# Reshaping a minibinder's interface with a fly BAR domain protein

The target is a BAR domain-containing protein from Diptera, possibly one domain of a longer chain: MPDFDVKKFVKGAGSTLSRVVQLTEEKLGTSEKTEMDARFEHLSERSDSAKLWTEKIMRDTEAALIPNPANRVEDFIFEKIEKQKPKRLSNLEYLGLDMIEGGGEFGQDGPYGSALIKVGQAEQKLGSCERDFIGSAGMCFIQPLKKFLEGEMKTITKEKGVLESKRPKEIYEWHNLNLTDRLK

The starting binder is a 66-residue minibinder: MRKLVKKELSEYKTTYESLYEPFMAFLKVYPNPEKKKRLEKSFKKFEKSLDELEEAFDEVLDEIEK

This is the structural model for those sequences.
Amino acid sequence: MPDFDVKKFVKGAGSTLSRVVQLTEEKLGTSEKTEMDARFEHLSERSDSAKLWTEKIMRDTEAALIPNPANRVEDFIFEKIEKQKPKRLSNLEYLGLDMIEGGGEFGQDGPYGSALIKVGQAEQKLGSCERDFIGSAGMCFIQPLKKFLEGEMKTITKEKGVLESKRPKEIYEWHNLNLTDRLK
Amino acid sequence: MRKLVKKELSEYKTTYESLYEPFMAFLKVYPNPEKKKRLEKSFKKFEKSLDELEEAFDEVLDEIEK
């Protein structure tokens, strides 16, 4: 599978759209329309592929970072109502807290109790750092992909839909004559 | 037991390294110094906390082996 570069794709898509407009302005011949249809189909396939794989990668990454589906739905809901998400402890943090509590019950001055507390404190800290890393990955990887899908890709999809709705030969020729004015 | 603990912690670390490296590669393509710094800091804290857990296990195992 070739490496996908979101930034290069956005740049390439913009450049390709500009060339389609330029060709439309320069020629109305049958062979030029056939080339424009082929260019549009290629761009449409690339944009569909980019959207599909970006969505899959984002969802798969979210599932890897937050395996529990209920937690992913909860995070989505709080995001949509623009409310701060409640703090949710990781399983390692719960394990660490239980080990600390259990260690106290066995006696913190005893060998077993002191061992549970010592390891439990380290487990709790590891869980907290793991949760912080997951949050950082969300900010640094998931959010840019979401921004691309909700921004540039949405615009591309909308413009593609407009062009497809005017694809019939008669509408296509009319649209080509007007496309330059809209992009100006 | 000591060997088993070190093996499990190493595999756990490797799992998170395999996530961290692609995220850093993404930030080479789409540079953002603030996001890069945050990701690096959070991963370094995670690595340190994993080392501290290993040290805690070593200390407990040393006490048991006395």

The site is a largely helical surface of the target. Phe133 lies at its center, with Leu126, Cys129 and Glu130 to one side and Ser136, Cys140 and Phe141 to the other. Lys118 and Lys125 add positive charge toward one end. The binder meets this surface with two helices joined by a loop: helix 1 contributes mostly aromatic rings, and helix 2 a long row of greasy and polar side chains.

Every structure and binding outcome here is computed, and none comes from an experiment. Each design is made from the baseline, the best design up to that point, and compared with it. Substitutions always refer to the binder.

## The center of the site

The first design is Pro31His + Ser42Trp + Leu50Phe. Pro31, in the loop, has no steady contact with the target. Ser42 sits against the target's Asp132 and Phe133 and hydrogen-bonds to its Ser136, while Leu50 touches its Leu126. When these substitutions are introduced, the predicted complex is far weaker, and the binder finds no reliable placement. Tryptophan may be too large for the space serine occupies, although the other two changes could also be responsible.

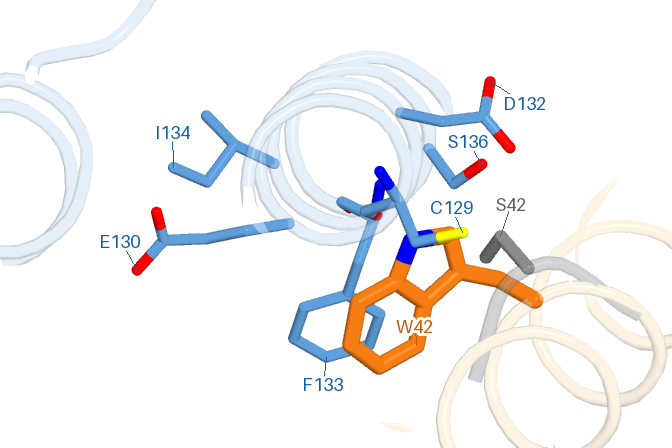
Ser42Trp, laid onto the earlier design's pose, near the target's Asp132, Phe133 and Ser136, with the old side chain gray, the new one orange and target residues blue. These views use one predicted model apiece and draw its polar contacts as dashes; a bond that most other predictions lack is treated as absent in the text.

Next comes Tyr12Trp + Leu39Met + Phe43Pro. Tyr12, on helix 1, touches the target's Leu126 and hydrogen-bonds to its Glu130. On helix 2, Leu39 and Phe43 both meet the target's Phe133, and Leu39 also reaches Ser136. With this trio, the modelled complex seems much more loosely bound, and its arrangement is uncertain. Proline is a natural suspect, since it removes an aromatic ring and interrupts the backbone hydrogen bonding of a helix, but it is not tested alone.

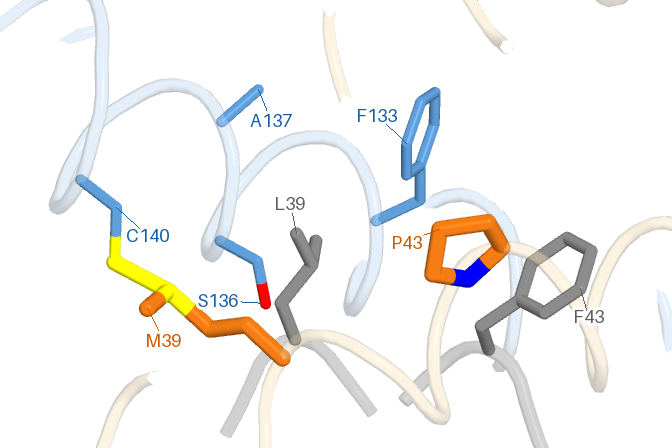
Leu39Met and Phe43Pro beside the target's Phe133, Ser136, Ala137 and Cys140.

## Along helix 2

Lys35Val changes a residue near the start of helix 2 that rests against the target's Cys140. If the binder takes on this substitution, its engagement with the target will likely be impaired. Valine still touches Cys140, and the binder's Leu27 joins it there, but the binder's Phe26 loses the target's Pro144. A side chain that branches next to the backbone may sit awkwardly here and shift its neighbors.

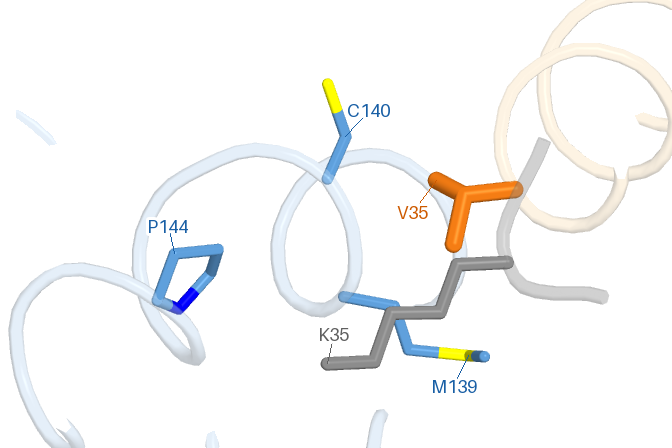
Lys35Val with the target's Met139, Cys140 and Pro144.

Lys35Ile replaces the same Cys140 neighbor with a somewhat larger branched residue. Compared with the baseline, it produces looser predicted binding. Isoleucine reaches both Met139 and Cys140 of the target, and the binder's Leu27 again meets Cys140, so added contact does not guarantee a better design. Valine and isoleucine are both greasy and beta-branched, and either trait may be unwelcome at this position.

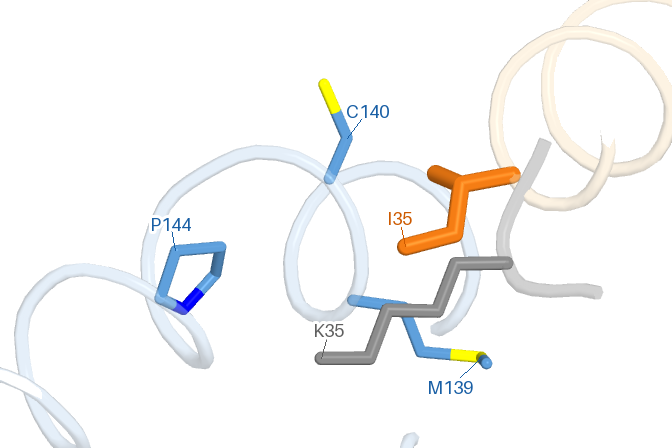
Lys35Ile with the target's Met139, Cys140 and Pro144.

Farther along the helix, Glu52Ser replaces the residue that forms a salt bridge with the target's Lys125. When it is introduced, the computed complex is weaker. Serine only grazes the target's Ala122. At the other end of the site, the binder's Phe23 and Leu27 pick up Cys140 and its Lys35 picks up Met139, yet these gains apparently cannot make up for the lost charge pair.

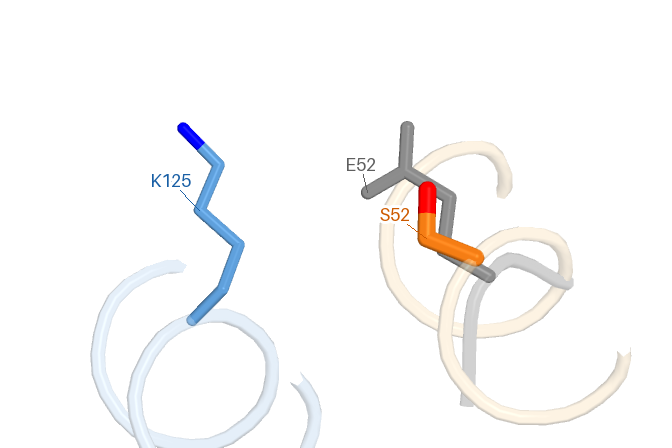
Glu52Ser beside the target's Lys125.

Leu39Thr changes, on its own, the leucine lying against the target's Phe133 and Ser136. With this substitution, the modelled complex seems far more loosely bound, and no dependable binding arrangement emerges. Threonine is shorter, more polar and less suited to a helix than leucine, so the position probably needs leucine's nonpolar reach, its helical preference or both.

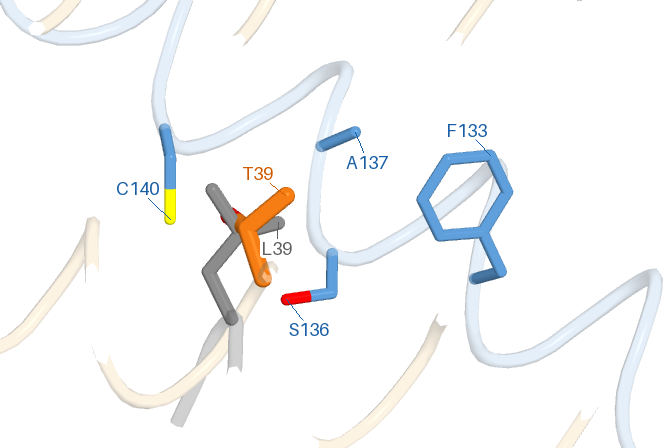
Leu39Thr among the target's Phe133, Ser136, Ala137 and Cys140.

Ala56Ser adds a hydroxyl to a residue that only brushes the target's Lys118, Val119 and Ala122. If the binder takes it on, engagement is expected to suffer. Serine stays in faint contact with Lys118 and Ala122 and slips away from Val119, while the binder's Lys35 gains Met139. The likely problem is a polar group facing a mostly nonpolar patch without a hydrogen-bond partner.

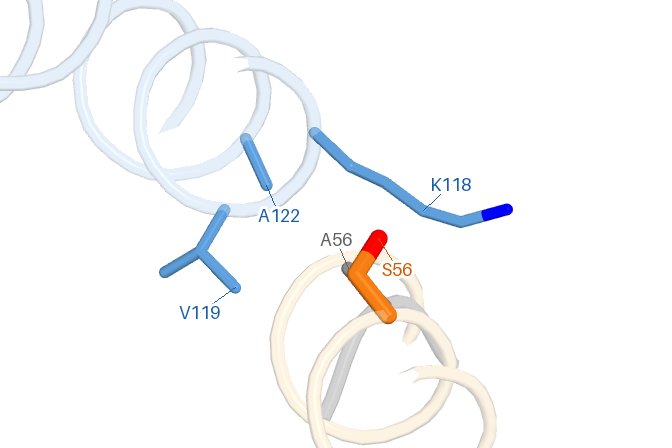
Ala56Ser facing the target's Lys118, Val119 and Ala122.

The next design is Tyr20Phe + Lys35Ser + Ala56Val. Tyr20 lies against the target's Phe133, Lys35 against its Cys140, and Ala56 at the edge of the patch just described. Together, these substitutions produce tighter predicted binding, and all three enter the new baseline. Phe20 and Ser35 keep their predecessors' partners, while Val56 makes full contact with Lys118, Val119 and Ala122. Elsewhere, the binder's Arg38 gains Cys140 and its Leu39 loses Phe133. Filling the gap at position 56 with nonpolar bulk is a plausible contribution, consistent with the serine result, but the gain belongs to the trio.

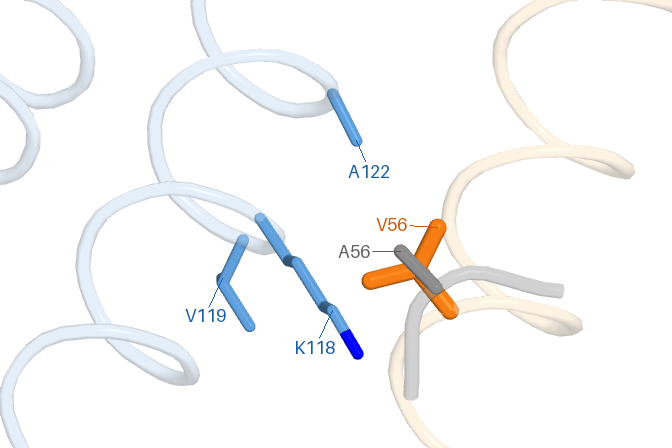
Ala56Val facing the target's Lys118, Val119 and Ala122.

## The aromatic side chains

Phe46Tyr adds a hydroxyl to a helix 2 ring that touches the target's Leu126, Cys129 and Glu130. When it is introduced, the predicted complex is about as tight as before, so the baseline stays. Tyrosine keeps only the Leu126 contact. The contacts do not explain why losing the others costs so little.

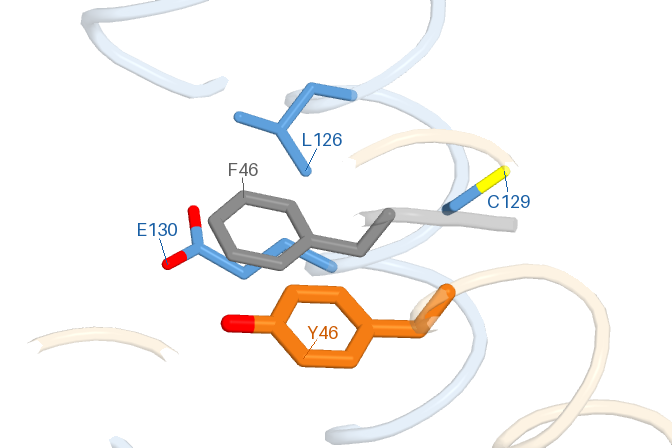
Phe46Tyr with the target's Leu126, Cys129 and Glu130.

Tyr16Phe + Tyr30Asn changes two tyrosines. Tyr16 lies against the target's Glu130 and Phe133 and hydrogen-bonds to Glu130, while Tyr30, in the loop, touches the target's Lys7. With this pair, the modelled complex seems about as tightly bound, and neither change is kept. Phe16 retains the ring contacts without the hydrogen bond, and Asn30 merely skims the target from Phe4 to Lys7. Unless the effects cancel, neither the hydroxyl at 16 nor the ring at 30 appears essential.

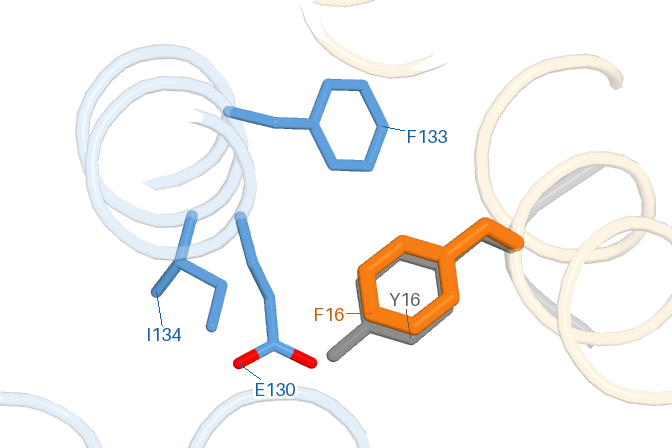
Tyr16Phe with the target's Glu130, Phe133 and Ile134.

Phe23Ile + Phe26Leu + Glu63Arg touches both ends of the interface. Phe23 nestles among the target's Thr61, Phe133, Ala137 and Phe141, Phe26 meets its Phe141 and Pro144, and Glu63 forms a salt bridge with its Lys118. If the binder takes on all three, engagement will likely be severely impaired. Ile23 and Leu26 hold on to Phe141 alone, and Arg63 puts a positive charge beside Lys118. The binder's Tyr12 gains Leu92, and its Leu39 trades Cys140 for Phe133 and Ala137. Lost ring packing and charge repulsion could both contribute, in unknown shares.

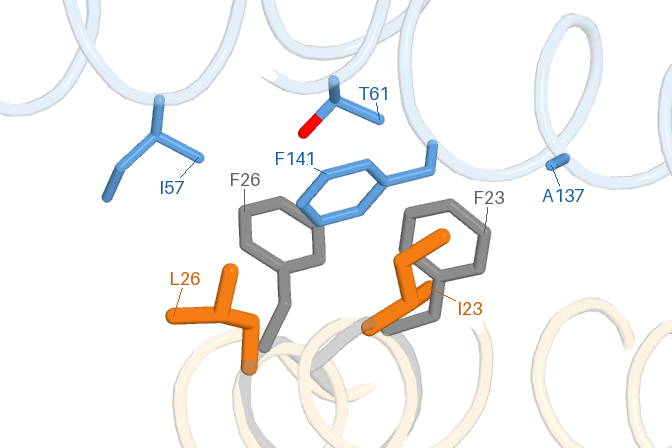
Phe23Ile and Phe26Leu, with the old binder laid onto the new pose, near the target's Thr61, Ala137 and Phe141.

## Around the target's Ser136 and the binder's loop

Arg38His replaces a long helix 2 side chain that hydrogen-bonds to the target's Ser136 and lies along Ser136, Met139 and Cys140. Against the baseline, it produces looser predicted binding. Histidine keeps just a glancing contact with Ser136. The binder's Phe23 moves from Phe133 to Cys140, while Leu19 and Leu39 gain Phe133. Histidine probably lacks the length to supply arginine's hydrogen bond and packing.

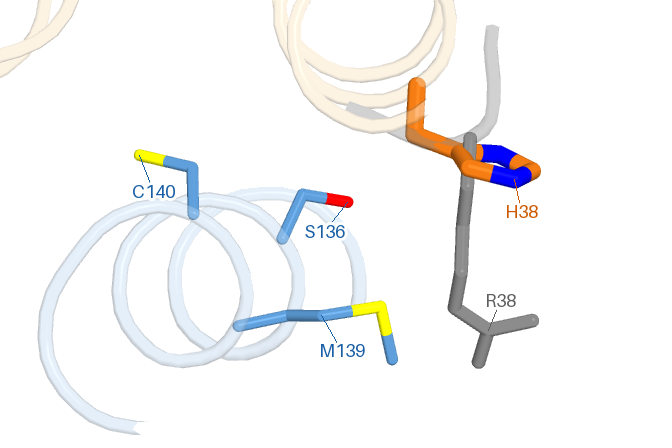
Arg38His with the target's Ser136, Met139 and Cys140.

Ser42Ala + Phe43Ala + Val60Lys alters the serine bonded to the target's Ser136, a ring touching its Phe133 and a valine resting on its Ala115. When these are introduced, the computed complex is much weaker, with no trustworthy placement of the binder. The alanines remove a hydroxyl and an aromatic ring from the center, and the lysine brings positive charge toward the Lys118 end. Any of these could matter.

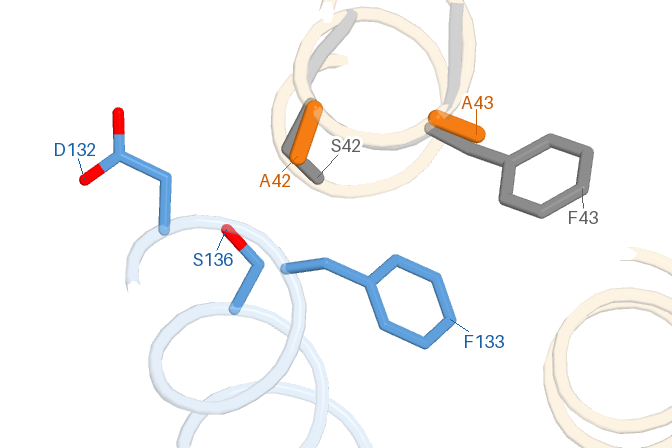
Ser42Ala and Phe43Ala beside the target's Asp132, Phe133 and Ser136.

Val29Ala trims a residue at the end of helix 1 that touches the target's Asp5. With it, the modelled complex seems about as tightly bound, and the baseline is unchanged. Alanine makes no lasting contact, but the binder's Tyr30 now touches the target's Val6 and hydrogen-bonds to its backbone. This edge of the interface seems able to swap one contact for another.

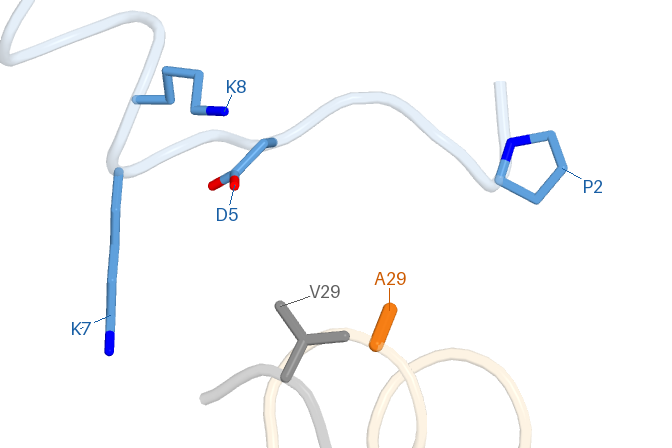
Val29Ala near the target's Pro2, Asp5, Lys7 and Lys8.

## Helix 1 and its partner helix

Ser10Ala + Pro22Leu changes two helix 1 residues, neither in steady contact with the target. If the binder takes on both, its engagement will likely be enhanced, and the pair joins the baseline. Ala10 stays out of contact, while Leu22 reaches the target's Phe141. That new hydrophobic contact may help. Both new residues also favor helices more than the old ones, so a steadier helix 1 is another possible reason.

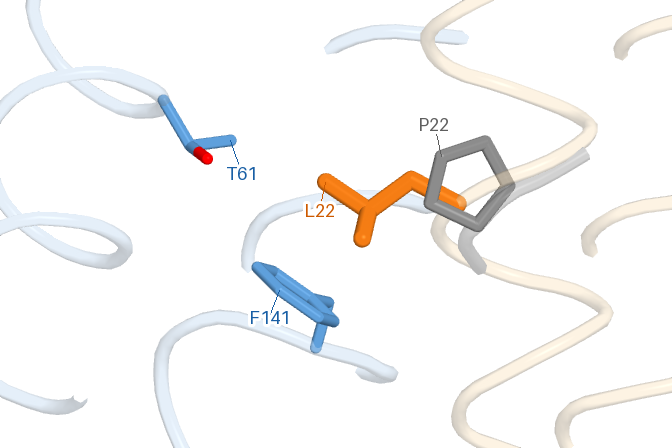
Pro22Leu with the target's Thr61 and Phe141.

Ser42Thr adds a methyl group to the serine that meets the target's Asp132 and Phe133 and hydrogen-bonds to its Ser136. It produces roughly equivalent predicted binding and is not carried forward. Threonine preserves all of these interactions, which suggests that a small hydroxyl-bearing residue suits the spot, with room for the methyl but no clear reward.

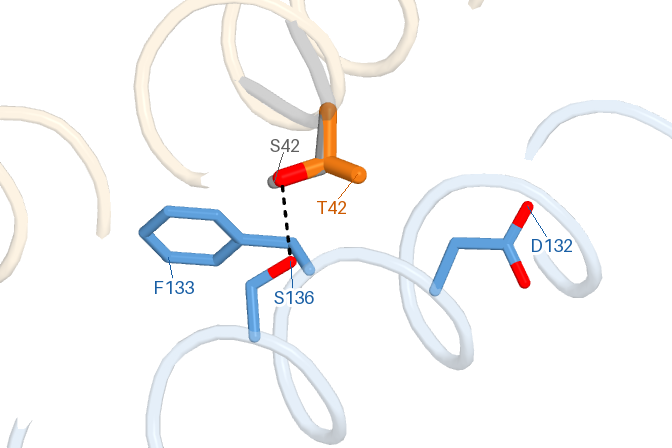
Ser42Thr, with the old binder laid onto the new pose, beside the target's Asp132, Phe133 and Ser136.

Lys13Phe replaces a helix 1 residue that has no regular contact with the target. When it is introduced, the predicted complex is tighter, making this the new baseline. Phe13 does not settle against the target either. Instead, the binder's Tyr12 gains the target's Leu92, Leu19 gains Leu65, and Phe46 gains Phe133. The effect looks indirect: the ring may improve packing within the binder and so adjust how its helices are presented.

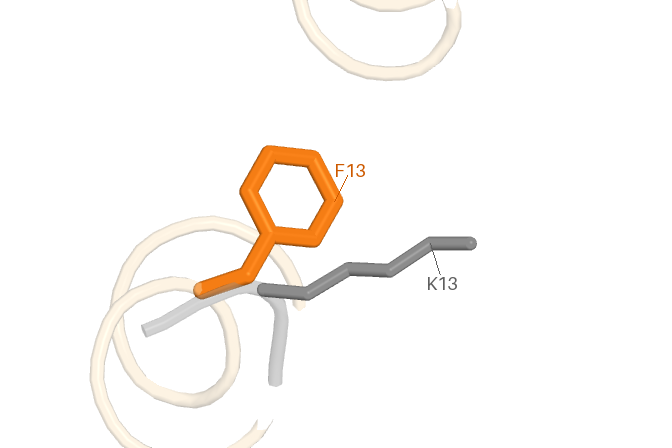
Lys13Phe, with no target residue close enough to be drawn.

Phe26Tyr + Ser49Tyr + Leu53Phe enlarges three interface residues. Phe26 touches the target's Phe141, Pro144 and Leu145, Ser49 its Lys125, Leu126 and Cys129, and Leu53 its Ala122 and Glu123. With these substitutions, the modelled complex seems more loosely bound, and the baseline stands. Tyr26 keeps only Phe141, Tyr49 keeps serine's partners, and Phe53 adds Val119 and Leu126. The binder's Val60 gains Lys118 and Val119, but Tyr12 exchanges Leu92 and Leu126 for closer contact with Glu130, and Phe46 loses Phe133. The extra bulk may displace well-seated neighbors, though no single substitution can be blamed.

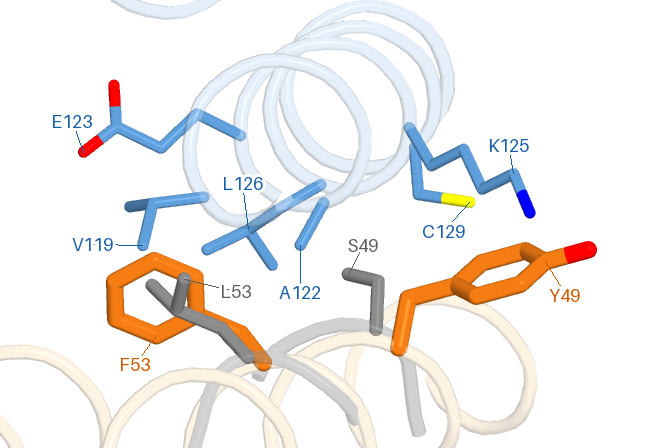
Leu53Phe and Ser49Tyr along the target's Val119, Ala122, Glu123, Lys125, Leu126 and Cys129.

## What the predictions favor

The best design carries Ser10Ala + Lys13Phe + Tyr20Phe + Pro22Leu + Lys35Ser + Ala56Val. It is predicted to bind far better than the starting binder, with a confidently modelled interface.

Its sequence is: MRKLVKKELAEYFTTYESLFELFMAFLKVYPNPESKKRLEKSFKKFEKSLDELEEVFDEVLDEIEK

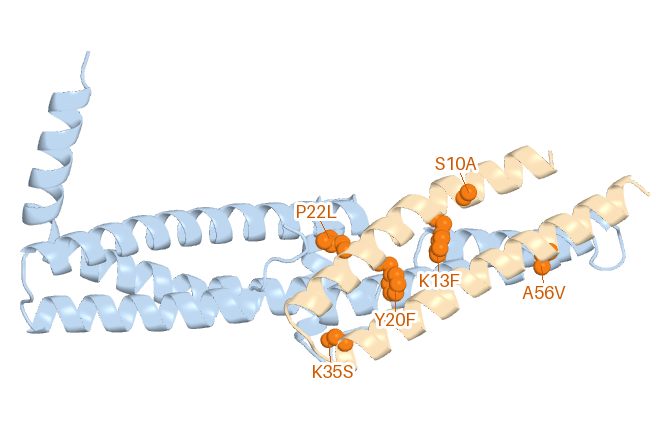
The whole final complex, with the target pale blue, the binder pale orange and the side chains that differ from the start as orange spheres.

The predictions favor a hydrophobic center. The binder's rings at 16, 20, 23, 43 and 46 gather around the target's Phe133, while Leu22, Phe23 and Phe26 cover its Phe141. Leu39 has direct support, since threonine alone there is very costly. Toward the other end, the favored design sets nonpolar side chains at 50, 53, 56, 57 and 60 against the target's stretch from Ala115 to Leu126.

Around that core, the models prefer a long arginine at 38 and a small serine or threonine at 42, both hydrogen-bonding to the target's Ser136. They favor glutamate at 52 opposite Lys125 and, on less direct evidence, at 63 opposite Lys118. Away from the contact surface, phenylalanine at 13 helps, and helix-friendly residues along helix 1 may too. Positions 29 and 30 look permissive.

The predictions argue against valine or isoleucine at 35, histidine at 38, threonine at 39 and serine at 52 or 56. Combined substitutions also suggest caution with proline inside helix 2, positive charge near the target's Lys118, removing the rings at 23, 26 or 43, and crowding large aromatics into positions that already fit.